# Side-chain swaps in a nanobody designed against a Bacillota zinc-binding protein

Target, a zinc-binding protein from Bacillota (possibly a single domain of it): MSNCDCGCSSAPVLFFSCSGGSNVGQIANDVCRQLTMDGQGKLFCLAGVGGKIGSFVEKAKDGSKVIVIDGCNLHCARKILENADIPINTHIVLTDLGVAKNNNLINEQTVIHENKVKILQIIMENNK

Starting binder, a nanobody of 117 residues: QVQLVESGGGLVQPGGSLRLSCAASRSSISSLVAGWYRQAPGKERESVASHLINGMTLYADSVKGRFTISRDNAKNTVYLQMNSLKPEDTAVYYCTTFNVRRRKTSWGQGTQVTVSS

The site was almost entirely helical, comprising target D96 and L97 and the face running from T110 to E125, along with Q40 in a loop. The binder met it with its three CDR loops and part of its framework. Numbering is sequential along each chain and follows no antibody scheme.

Nothing here was measured: every structure and every effect on binding is a computed prediction. Each design was made from, and compared with, the best one so far, called the baseline. All swaps were in the binder.

## 1. R103K

Binder R103, in CDR3, lay against target L97 and I122 and was swapped for lysine. The predicted affinity held steady, and the starting binder remained the baseline. K103 kept target L97 and traded I122 for D96, suggesting that one long, positively charged side chain served about as well as the other.

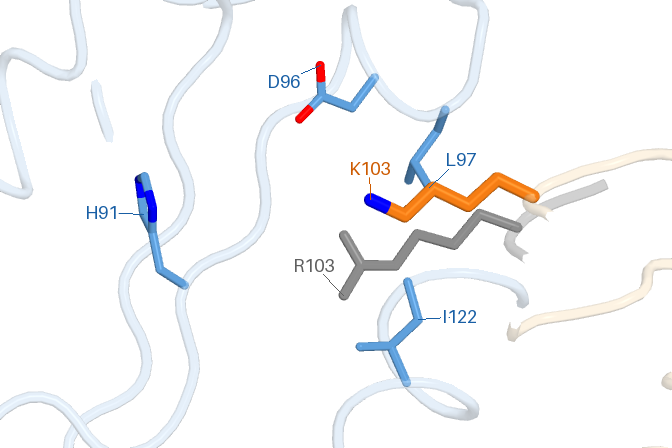
R103K near target D96, L97 and I122, with the old side chain gray, the new one orange and target residues blue. Throughout, dashed lines are the polar contacts of just the one model drawn; the description keeps to bonds found in a majority of the models.

## 2. R103S

The same arginine, spanning target L97 and I122, was replaced with serine. Scoring R103S suggested poorer binding, and it was dropped. S103 reached only target L97, and binder V100 lost contact with target E125. Serine was probably too short to cover this largely nonpolar patch.

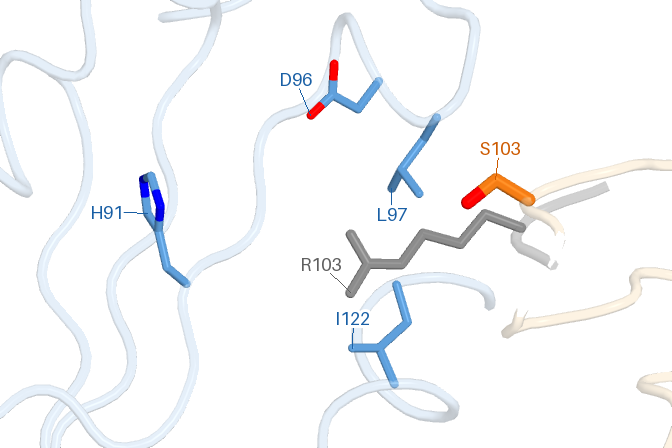
R103S with target H91, D96, L97 and I122.

## 3. R103Y

Tyrosine was next substituted for the arginine on target L97 and I122. With R103Y in place, the binder was predicted to outbind the baseline, and it became the new one. Y103 touched target D96, L97 and I122 together. Its ring plausibly gave the two aliphatic residues a broad surface to rest against, while its polar tip suited the neighborhood of an aspartate.

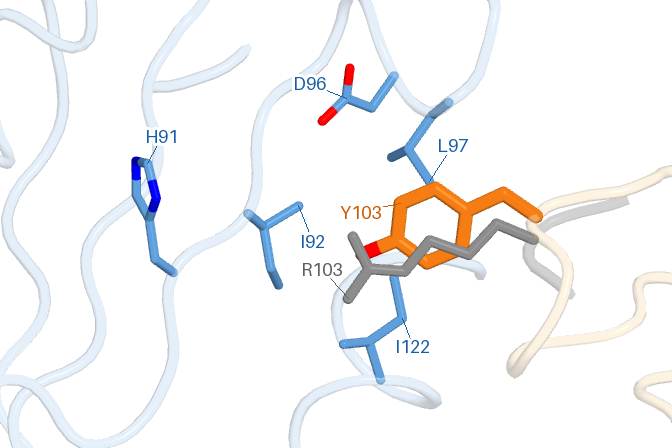
R103Y with target I92, D96, L97 and I122.

## 4. F98Q and Y103F

Two CDR3 residues were changed together: F98, which rested on target K118, and Y103, which covered target D96, L97 and I122. The predicted affinity fell sharply, and neither swap was kept.

The binder shifted on the target. Q98 hydrogen-bonded to the backbone of target E114, while F103 only grazed target L97, G98 and K118. Binder Y37 lost its hydrogen bond to target E114 and lay against T110 and H113 instead. The loss could not be assigned to either swap alone.

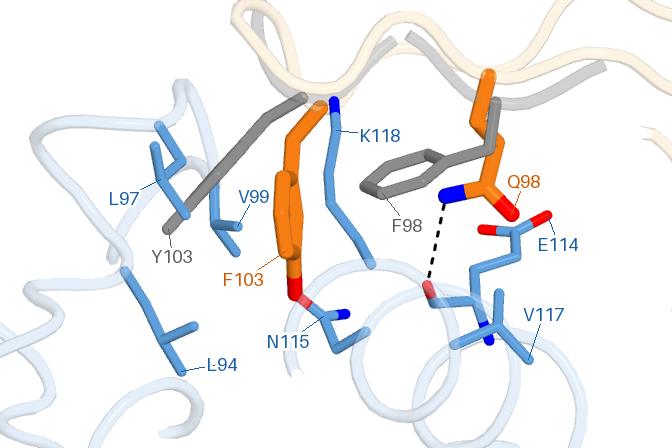
F98Q and Y103F near target L97, E114 and K118, with the old binder laid onto the new pose.

## 5. I53T

I53, in CDR2, lay against target Q121 and hydrogen-bonded to it through its backbone. Scoring a swap to threonine suggested unchanged binding, so the baseline stood. T53 kept both interactions and added another hydrogen bond to Q121, but binder L52 lost target Q121 and binder M56 lost target M124. The gain and the losses may have canceled.

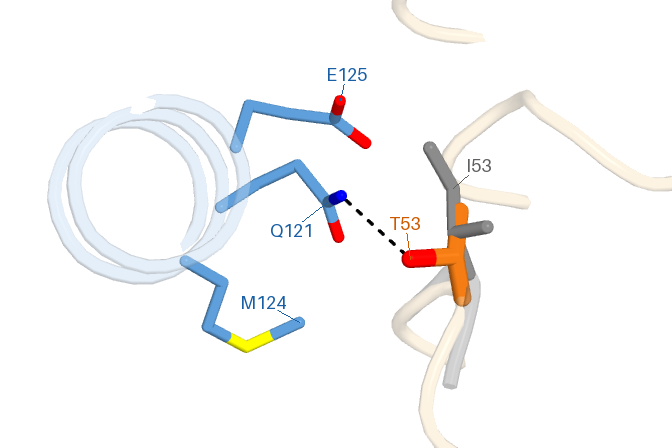
I53T with target Q121, M124 and E125.

## 6. F98Y

Binder F98, resting on target K118, was given a hydroxyl by a swap to tyrosine. With F98Y in place, the binder was predicted to underperform the baseline, and the swap was discarded. Y98 still met target K118, but binder Y103 lost target I122. The hydroxyl may have been poorly accommodated near that nonpolar patch.

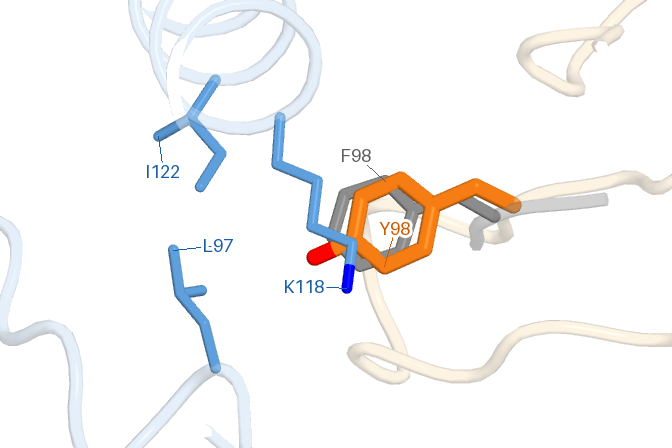
F98Y with target L97, K118 and I122.

## 7. Y103N

The tyrosine covering target D96, L97 and I122 was replaced with asparagine. The predicted affinity dropped steeply, and Y103 was retained. N103 hydrogen-bonded to the backbone of target D96 and touched L97, but did not reach I122. Elsewhere, binder M56 gained target L120 and binder S47 lost target E114. A new hydrogen bond apparently could not replace the surface of the ring.

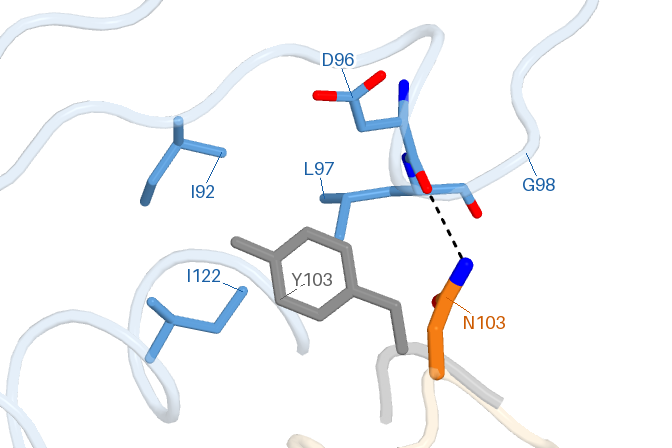
Y103N with target D96, L97, G98 and I122.

## 8. T105W

T105, in CDR3, made only glancing contact with target K118 and was swapped for tryptophan. Scoring T105W suggested much poorer binding, and it was rejected. The complex could not be modelled reliably, so there were no contacts to interpret. One possibility was that this position had no room for so large a side chain.

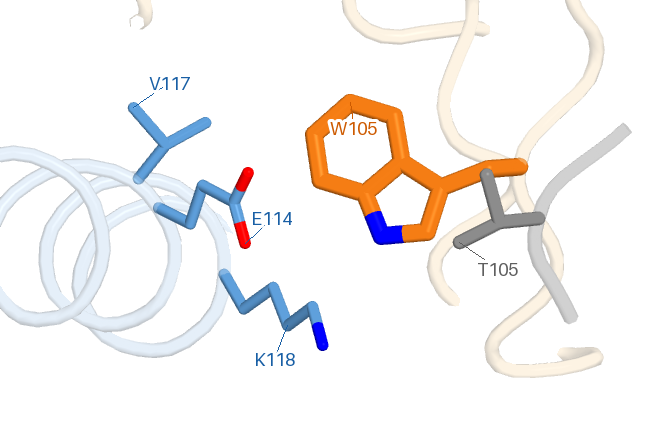
T105W with target E114, V117 and K118.

## 9. Y59F

Y59, in CDR2, just brushed target H113, and a swap to phenylalanine removed its hydroxyl. With Y59F in place, the binder was predicted to match the baseline, which was kept. F59 brushed H113 in the same way, so the hydroxyl seemed to contribute little.

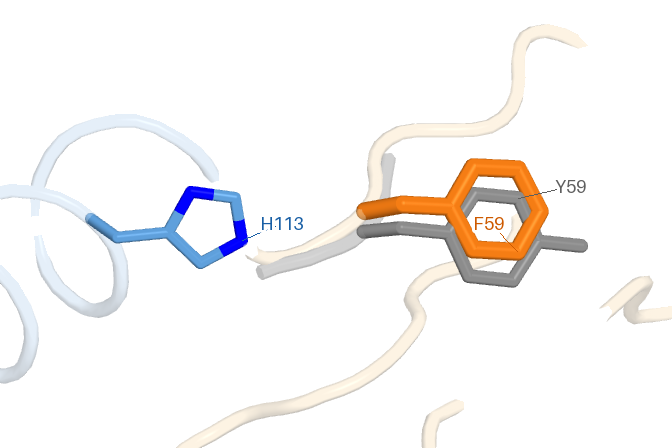
Y59F beside target H113.

## 10. L52V

L52, in CDR2, sat against target L120, Q121 and M124 and was shortened to valine. The predicted affinity fell by a wide margin, and leucine stayed. V52 touched only target Q121, and although binder M56 picked up target L120, this did not compensate. Valine is also hydrophobic, so what mattered was probably leucine's reach to the nonpolar L120 and M124.

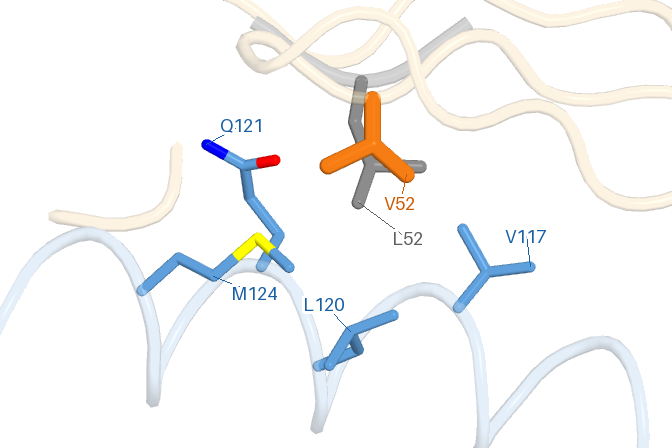
L52V with target V117, L120, Q121 and M124.

## 11. V100N

V100, in CDR3, contacted target Q121, I122 and E125 and was changed to asparagine. Scoring V100N suggested essentially the same binding, and the baseline was unchanged. N100 kept only target Q121. The contacts did not explain why giving up I122 and E125 cost so little.

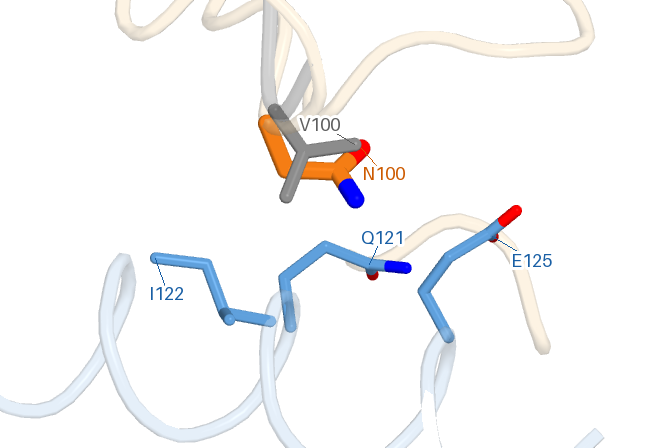
V100N with target Q121, I122 and E125.

## 12. Y103A and T105Q

Y103, on target D96, L97 and I122, became alanine, while T105, at the edge of target K118, became glutamine. With both swaps in place, the binder was predicted to fall short of the baseline, and neither was carried forward.

A103 touched only target L97, and Q105 remained marginal to K118. In the binder framework, S47 gained a backbone hydrogen bond to target T110 but left E114, and E46 left T110. The decline was consistent with the other small residues tried at 103, although the two swaps were not separated.

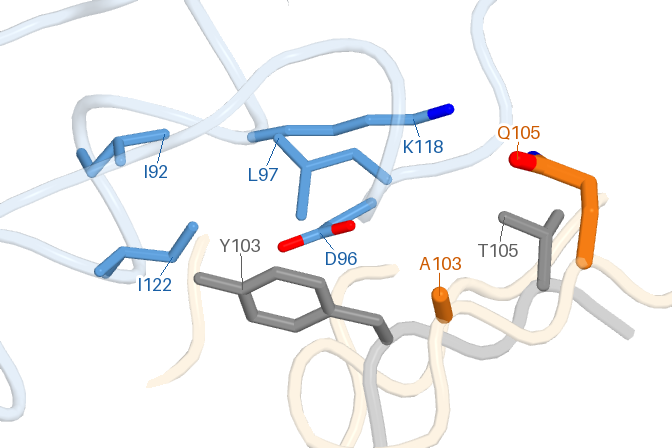
Y103A and T105Q with target D96, L97, K118 and I122.

## 13. Y59A

Binder Y59, in slight contact with target H113, was cut back to alanine. The predicted affinity stayed level, and the baseline was retained. A59 was just as peripheral to H113. Together with Y59F, this implied that neither the hydroxyl nor the ring did much at the interface.

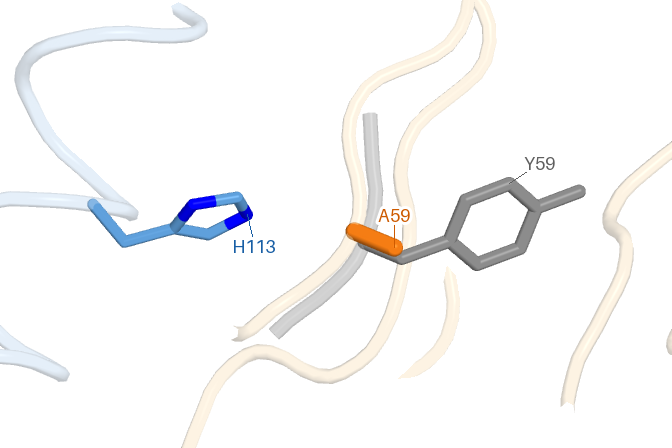
Y59A beside target H113.

## 14. S50Y

S50, in CDR2, touched only target V117 and was swapped for tyrosine. Scoring S50Y suggested better binding, and this design became the baseline.

Y50 lay across target H113, E114 and V117, probably filling space that serine had left open. Its neighbors adjusted: binder L52 gained target V117, M56 gained target L120, and S47 formed a backbone hydrogen bond to target T110. Binder Y37 and S47 gave up their packing against target E114, and E46 its packing against target T110.

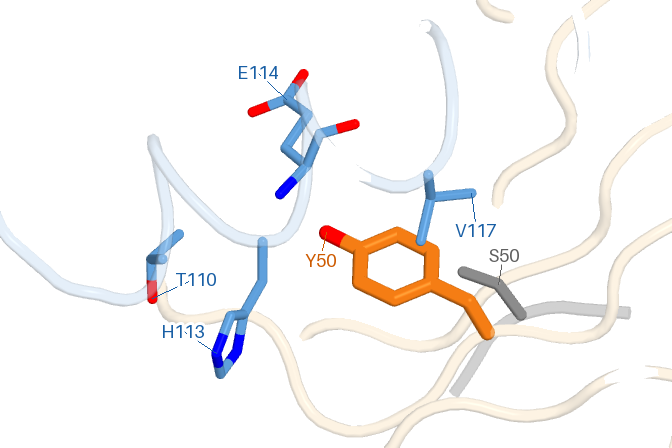
S50Y with target T110, H113, E114 and V117.

## 15. I53F

Binder I53, with its side-chain contact and backbone hydrogen bond to target Q121, was replaced with phenylalanine. With I53F in place, the binder was predicted to bind less well than the baseline, and the swap was set aside. F53 touched target Q121 and reached K128, but the hydrogen bond was gone. The bulky ring may have pulled the backbone out of position.

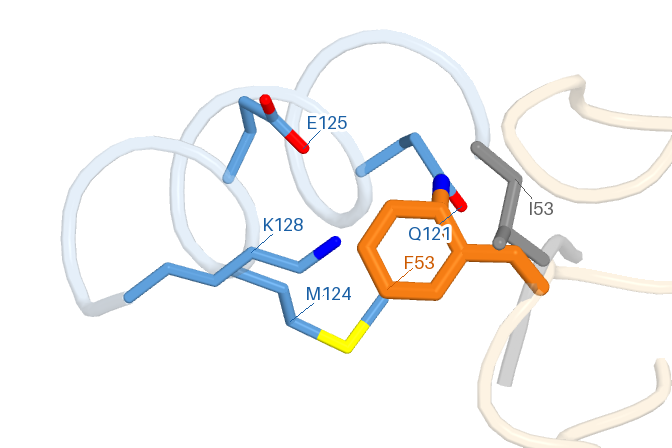
I53F with target Q121, M124, E125 and K128.

## 16. F98L

The phenylalanine on target K118 was exchanged for leucine. The predicted affinity fell markedly, and F98 was retained. L98 still touched target K118, but binder Y103 lost target I122, V100 lost target E125 and M56 lost target L120. Fresh contacts from binder V33, Y37 and L58 did not make up for this. A large, flat ring at 98 may have helped hold the rest of CDR3 against the target.

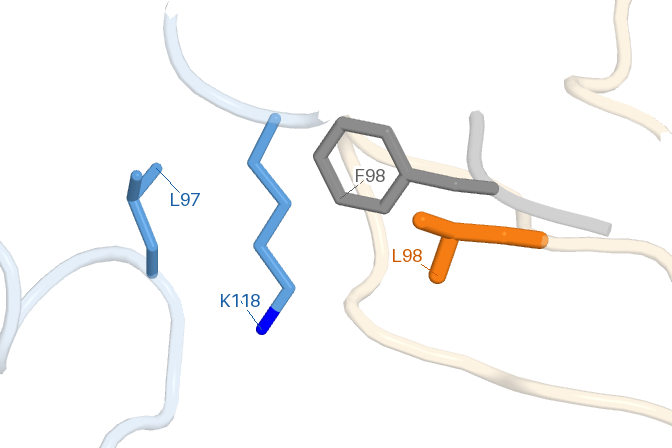
F98L with target L97 and K118.

## 17. F98W and T105D

Binder F98 rested on target K118 and T105 grazed the same lysine; they were swapped for tryptophan and aspartate, respectively. Scoring the pair suggested stronger binding, and both were carried into a new baseline.

W98 kept target K118 and extended to L97 and I122, while D105 formed a salt bridge with K118. Binder M56 lost target L120. The larger ring plausibly covered more nonpolar surface and the carboxylate complemented the lysine's charge, but neither swap was tested alone, so their shares of the gain were unknown.

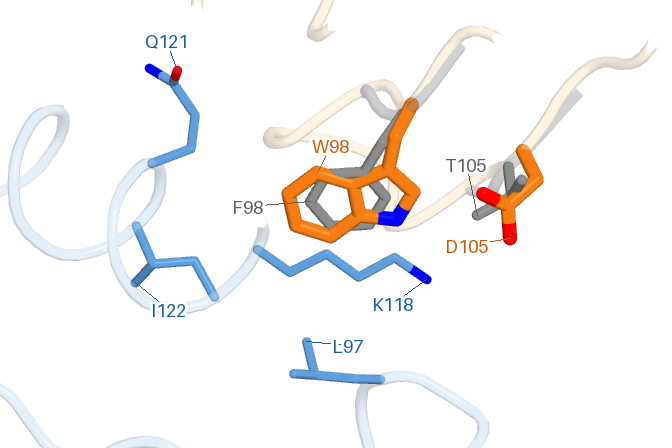
F98W and T105D with target L97, K118, Q121 and I122.

## 18. I53L

I53, still lying against target Q121 and bonded to it through the backbone, was changed to its isomer leucine. With I53L in place, the binder was predicted to equal the baseline, and isoleucine was kept. L53 preserved both interactions with Q121, although binder M56 lost target M124. Across the swaps at 53, predicted binding held whenever the backbone hydrogen bond survived.

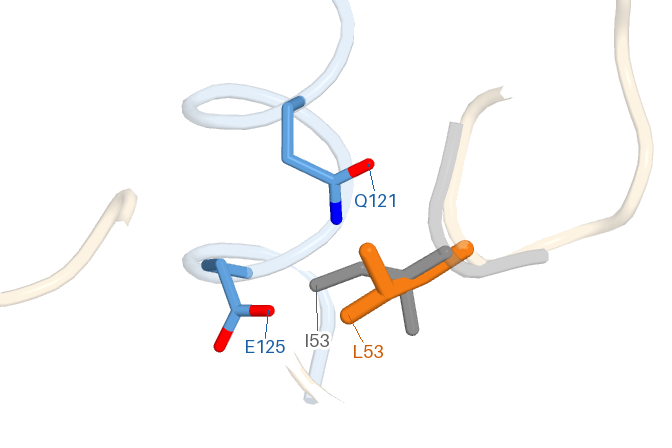
I53L with target Q121 and E125.

## The best design

Design 17 was the best overall, carrying S50Y, F98W, R103Y and T105D. It was predicted to bind far better than the starting nanobody, and its interface was modelled with confidence.

Final sequence: QVQLVESGGGLVQPGGSLRLSCAASRSSISSLVAGWYRQAPGKERESVAYHLINGMTLYADSVKGRFTISRDNAKNTVYLQMNSLKPEDTAVYYCTTWNVRRYKDSWGQGTQVTVSS

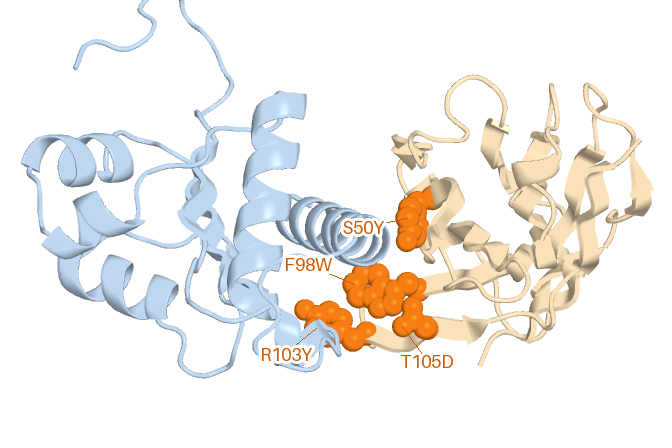
The whole final complex, with the target pale blue, the binder pale orange and the side chains that differ from the start as orange spheres.

## What the target wants from a binder

The predictions favored broad aromatic side chains on two patches. Tyrosine at binder 103 covered target D96, L97 and I122, and tyrosine at 50 covered target H113, E114 and V117. Tryptophan at 98, against target L97, K118 and I122, was favored as a pair with aspartate at 105, which met the charge of K118.

In CDR2, they favored leucine at 52 to reach target L120 and M124, and a modest side chain at 53 (isoleucine, leucine or threonine) that preserved the backbone hydrogen bond to target Q121. The final model also had a hydrogen bond from binder Y37 to target E114 and a salt bridge from binder R101 to target E125, though neither binder position was varied. Position 59 tolerated phenylalanine or alanine, and position 100 tolerated asparagine.

The predictions disfavored small residues at 103, valine at 52, phenylalanine at 53, leucine or tyrosine at 98, tryptophan at 105, and the combination of F98Q with Y103F. Overall, they favored covering the target's nonpolar side chains with residues of suitable reach and shape, and an added hydrogen bond did not make up for losing that cover.